Scientist: The target is glycine cleavage system H protein from Methylacidiphilum infernorum: MNIPSDRLYTDTHEWVNVSGDVATVGITEHAQRELSDIVYIELPKVGERFNQKAVVGVVESVKAASDLYAPVSGEILAVNTQLVEQPSLINSNPYGEGWIFKMKMTNPDELSSLKDAEAYQELLQDKE

The starting binder is an antibody Fv: VH: EVQLQQSGAELVRAGSSVKMSCKASGYTNTKYAMNWVKQRPGQGLEWIGYIMVFINFAKYNEKFKGKTTLTVDKSSSTAYMQLRSLTSEDSAVYFCARQPLFTDTNGFDYWGQGTTLTVSS VL: DIQMTQTTSSLSASLGDRVTISCRASQDIDNLLNWYQQKPDGTVSLLIYYASKLQSGVPSRFSGSGSGTDYSLTISNLEQEDIATYFCQQSLEVPFTFGGGTKLEIK

Where do they meet?

Colleague: The site centres on target V18 to D21, beside a stretch from K102 to L111. Heavy F102 lies across both segments, light V94 and F96 sit against target S19, and light E93 forms a salt bridge with target K102. Numbering is sequential along each chain, not by an antibody scheme. All structures and outcomes here are computed, not measured.

Scientist: In the first trial, does the heavy T103V variant hold onto the target as well as before?

Colleague: No, it is predicted to hold on far less well. This CDR-H3 threonine only grazes target D21 and K104, yet with valine the complex cannot be placed reliably. The two are similar in size, which suggests that the hydroxyl matters.

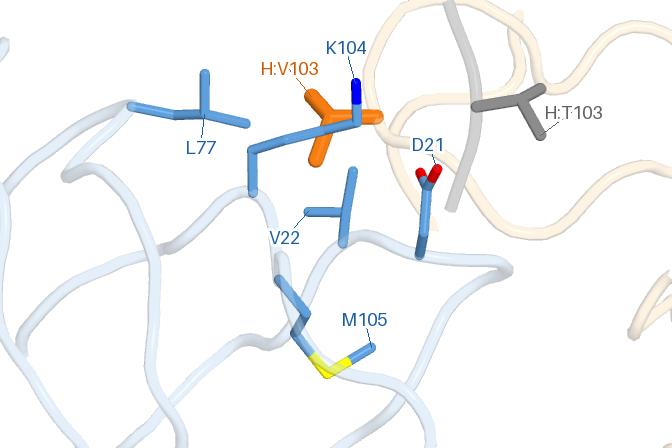
Heavy T103V overlaid on the earlier pose, with the old side chain gray, the new one orange, and target D21, V22, L77, K104 and M105 blue. Each close-up shows one of several predicted models, with close polar atoms joined by dashes; the description keeps to bonds found in a majority of the models.

Scientist: How does light V94I alter the interaction?

Colleague: The modelled interaction is greatly diminished. Valine in CDR-L3 rests against target S19 and hydrogen-bonds to it through its own backbone. Isoleucine yields no trustworthy arrangement, perhaps because an extra carbon crowds that close fit.

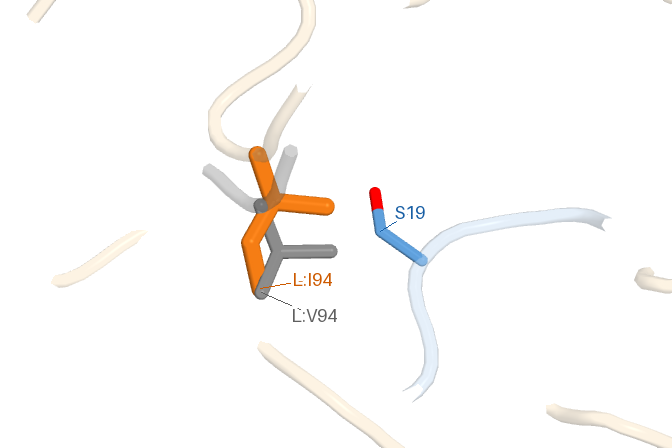
Light V94I beside target S19.

Scientist: What would you expect heavy F57D to do to binding strength?

Colleague: Probably weaken it severely. The CDR-H2 ring lies against target D6, R7 and L8, while aspartate leaves the binding mode uncertain. Losing a broad surface and putting negative charge near target D6 could both hurt.

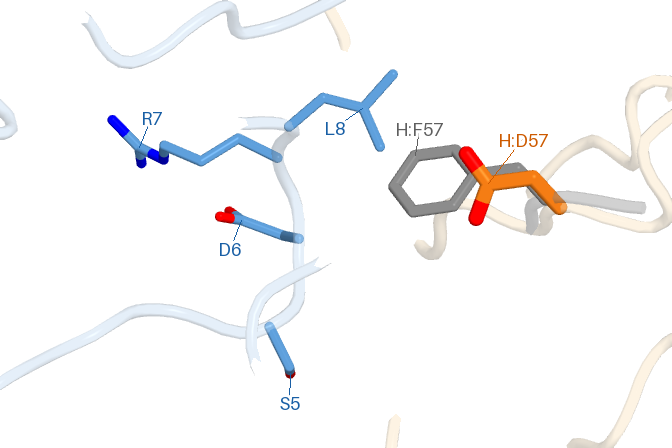
Heavy F57D overlaid on the earlier pose, near target S5, D6, R7 and L8.

Scientist: Does heavy D104E undermine what the starting design does well?

Colleague: No, it is predicted to build on it, and this variant becomes the working design. Neither acid keeps a steady target contact from CDR-H3. Elsewhere, heavy Y50 settles against target G20, while heavy M52 leaves target V18 and heavy F57 leaves target R7 and L8. The benefit seems indirect, and these shifts don't clearly explain it.

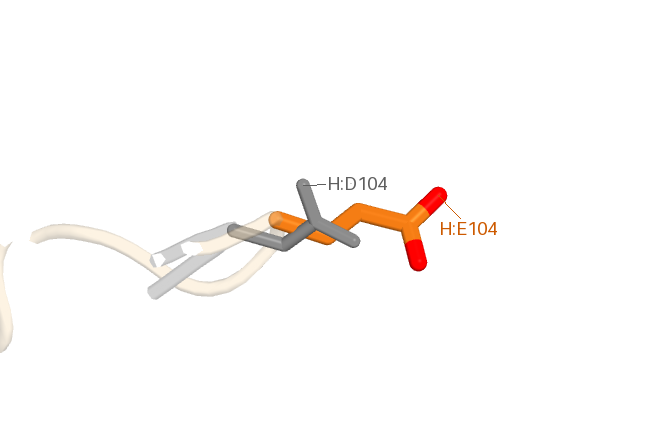
Heavy D104E, with no target residue close enough to show.

Scientist: Predict the effect of heavy K31Y on complex formation.

Colleague: It is predicted to be strongly disfavoured. Tyrosine keeps the CDR-H1 lysine's contact with target P108 and adds a hydrogen bond to target D109, while CDR-H2 contacts rearrange. The cause is unclear, but an added hydrogen bond evidently guarantees nothing.

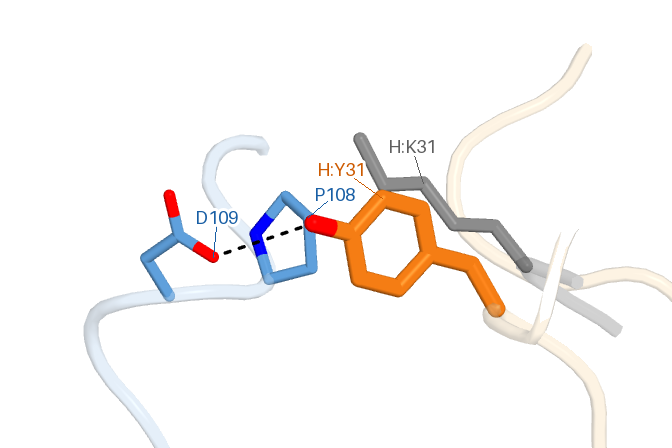
Heavy K31Y with target P108 and D109.

Scientist: Does the heavy F102V variant hold on as well as the working design?

Colleague: No, its computed hold is far weaker. Phenylalanine covers target D21 and M105 through P108, and its backbone hydrogen-bonds to D21. Valine merely brushes D21, apparently too short to bridge the two target segments.

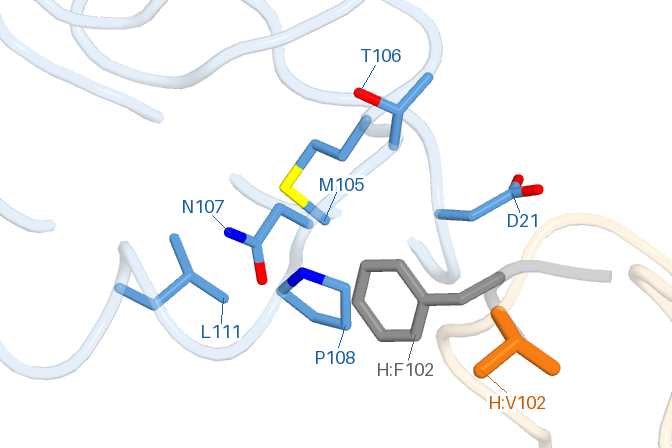
Heavy F102V among target D21, M105, T106, N107, P108 and L111.

Scientist: How does light S91D change the interaction?

Colleague: The predicted interaction is sharply diminished. This CDR-L3 serine has only a glancing contact with target V22, and aspartate gives no dependable placement. A larger, charged group may be hard to accommodate there.

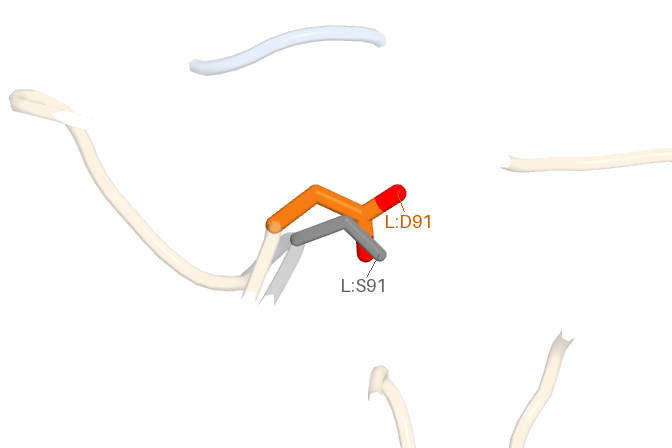
Light S91D, with no target residue near enough to draw.

Scientist: What should heavy T30I do to binding, if anything?

Colleague: It is expected to weaken it greatly. Neither residue steadily touches the target from CDR-H1. Other contacts come and go, with heavy L101 losing target D21 and light L92 losing target K102. Altered loop shape is possible, but the contacts give no direct explanation.

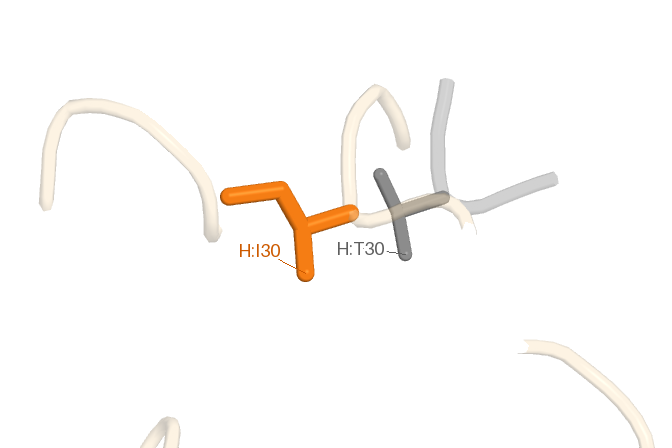
Heavy T30I, with no target residue within drawing distance.

Scientist: Does light D30F undermine the working design?

Colleague: No, the prediction improves, and the mutation joins heavy D104E in the working design. The CDR-L1 aspartate hardly reaches target L77 and A78, whereas phenylalanine lies against target A78 and K102. The ring plausibly suits alanine's methyl group and lysine's hydrocarbon stem. Heavy T103 also gains a backbone hydrogen bond to target K104, though heavy Y50 loses its bond to target V18.

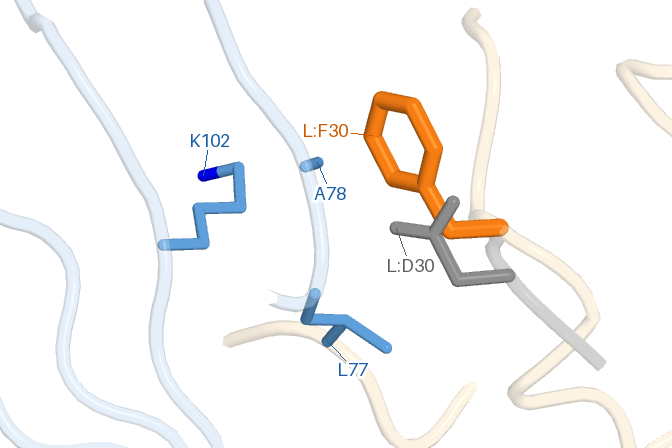
Light D30F with target L77, A78 and K102.

Scientist: What is the prediction for complex formation with heavy F102L?

Colleague: It is predicted to be heavily disfavoured. Leucine retains target P108 but gives up target D21, M105 and T106, including the hydrogen bond. Together with the valine trial, this suggests that the position needs the ring's reach and flat face, beyond simple hydrophobicity.

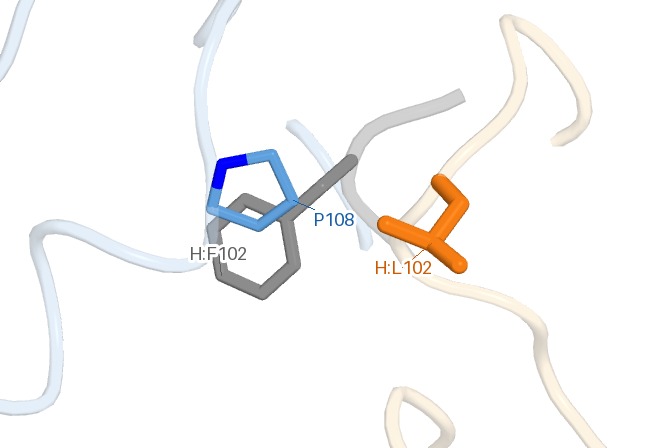
Heavy F102L near target P108, with the old binder overlaid on the new pose.

Scientist: Does the light L32M variant still hold on as well?

Colleague: Yes, about as well, by prediction. Leucine in CDR-L1 skims target V22 and L77, and methionine makes fuller contact with L77. That brings no clear advantage, so the working design keeps leucine.

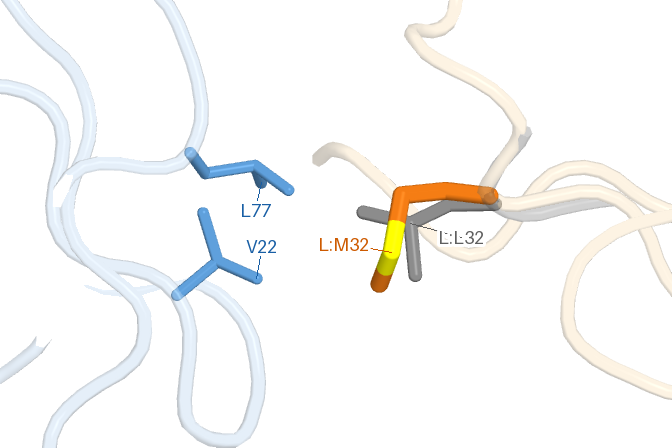
Light L32M beside target V22 and L77.

Scientist: State how heavy L101V alters the interaction.

Colleague: The computed interaction is diminished. The CDR-H3 leucine spans target G20 and D21, while valine reaches only G20. It seems to preserve the nonpolar character but lack the length.

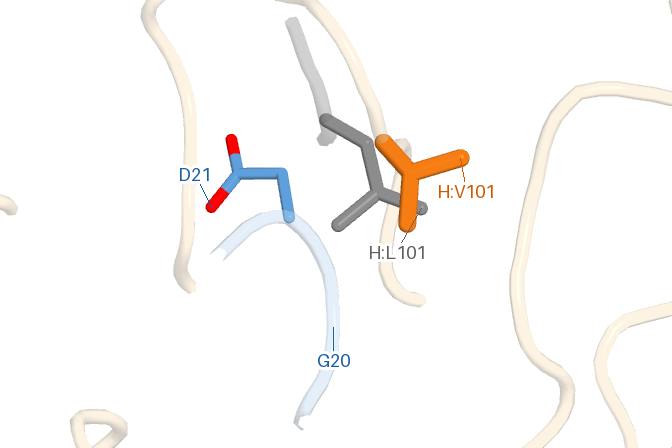
Heavy L101V with target G20 and D21.

Scientist: What would you expect heavy Y50I to do to binding strength?

Colleague: Probably almost nothing. The CDR-H2 tyrosine rests on target G20 and hydrogen-bonds to its backbone, whereas isoleucine scarcely meets it. Light F30 also loses target K102. Tyrosine stays, but its contacts appear dispensable.

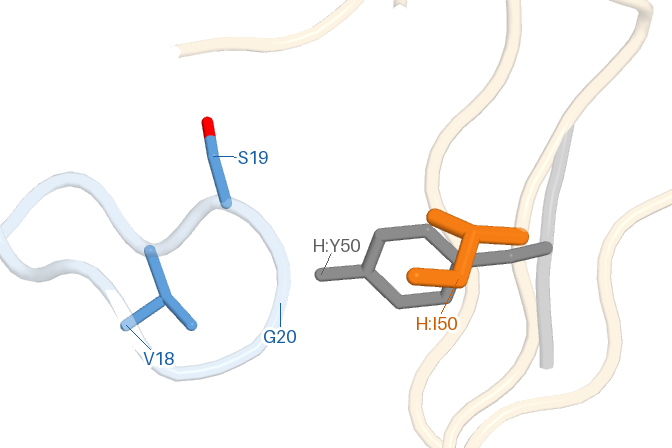
Heavy Y50I near target V18, S19 and G20.

Scientist: Does heavy L101T undermine what the working design does well?

Colleague: Yes, it is predicted to undermine it badly. Leucine's fit against target G20 and D21 shrinks to a faint touch on G20, and heavy F54 loses target P108. Threonine is about valine's size, so its polarity may add to the cost of shortening.

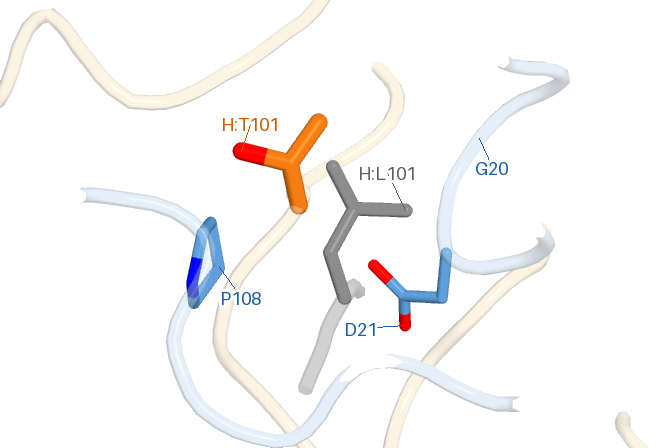
Heavy L101T with target G20, D21 and P108.

Scientist: Predict how heavy L101W affects complex formation.

Colleague: It is predicted to be greatly disfavoured. Tryptophan contacts target P108 and L111 instead of G20 and D21, and heavy Y50 and M52 lose their packing against target G20. It is probably too bulky for the space leucine fills.

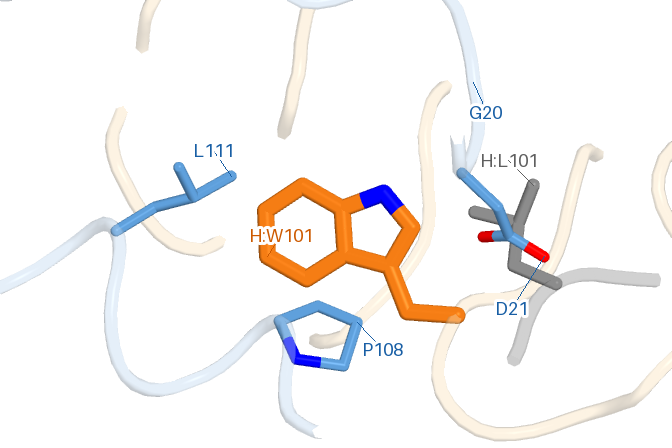
Heavy L101W among target G20, D21, P108 and L111.

Scientist: Does the light F96Q variant keep its hold on the target?

Colleague: No, its modelled hold is much weaker. The CDR-L3 ring presses against target S19, which glutamine only grazes, and heavy L101 loses target D21. A flexible polar side chain seems a poor substitute for that firm surface.

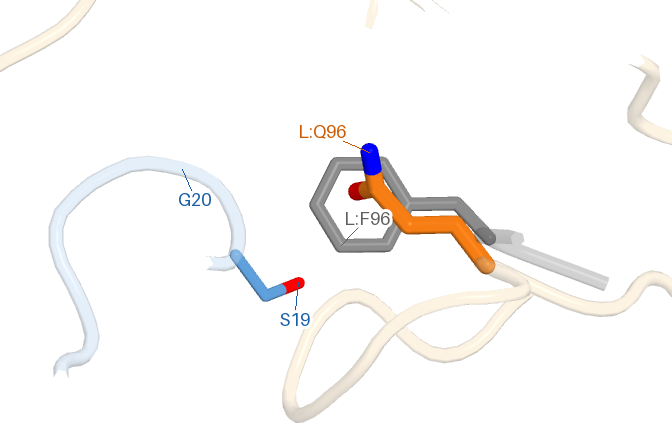
Light F96Q beside target S19 and G20.

Scientist: Which design comes out best overall?

Colleague: Heavy D104E + light D30F, predicted to be far better than the start, with a confidently modelled interface: VH: EVQLQQSGAELVRAGSSVKMSCKASGYTNTKYAMNWVKQRPGQGLEWIGYIMVFINFAKYNEKFKGKTTLTVDKSSSTAYMQLRSLTSEDSAVYFCARQPLFTETNGFDYWGQGTTLTVSS VL: DIQMTQTTSSLSASLGDRVTISCRASQDIFNLLNWYQQKPDGTVSLLIYYASKLQSGVPSRFSGSGSGTDYSLTISNLEQEDIATYFCQQSLEVPFTFGGGTKLEIK

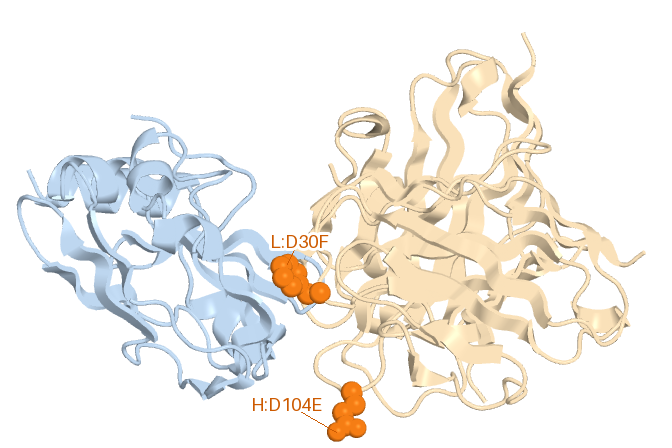
The whole final complex, with the target pale blue, the binder pale orange, and the heavy D104E + light D30F side chains as orange spheres.

Scientist: What does this target want from a binder?

Colleague: The predictions favour closely fitted, largely nonpolar side chains around target S19 to D21: phenylalanine at heavy 102 and light 96, leucine at heavy 101, and valine at light 94. Farther out, they favour aromatic rings at light 30 and heavy 57. They also prefer heavy E104, T103, K31 and T30, for reasons the contacts leave unclear. Heavy 50 tolerates isoleucine, and light 32 tolerates methionine. They argue against aspartate at heavy 57 or light 91, trading away the central rings, enlarging light 94, and making heavy 101 shorter, polar or much bulkier.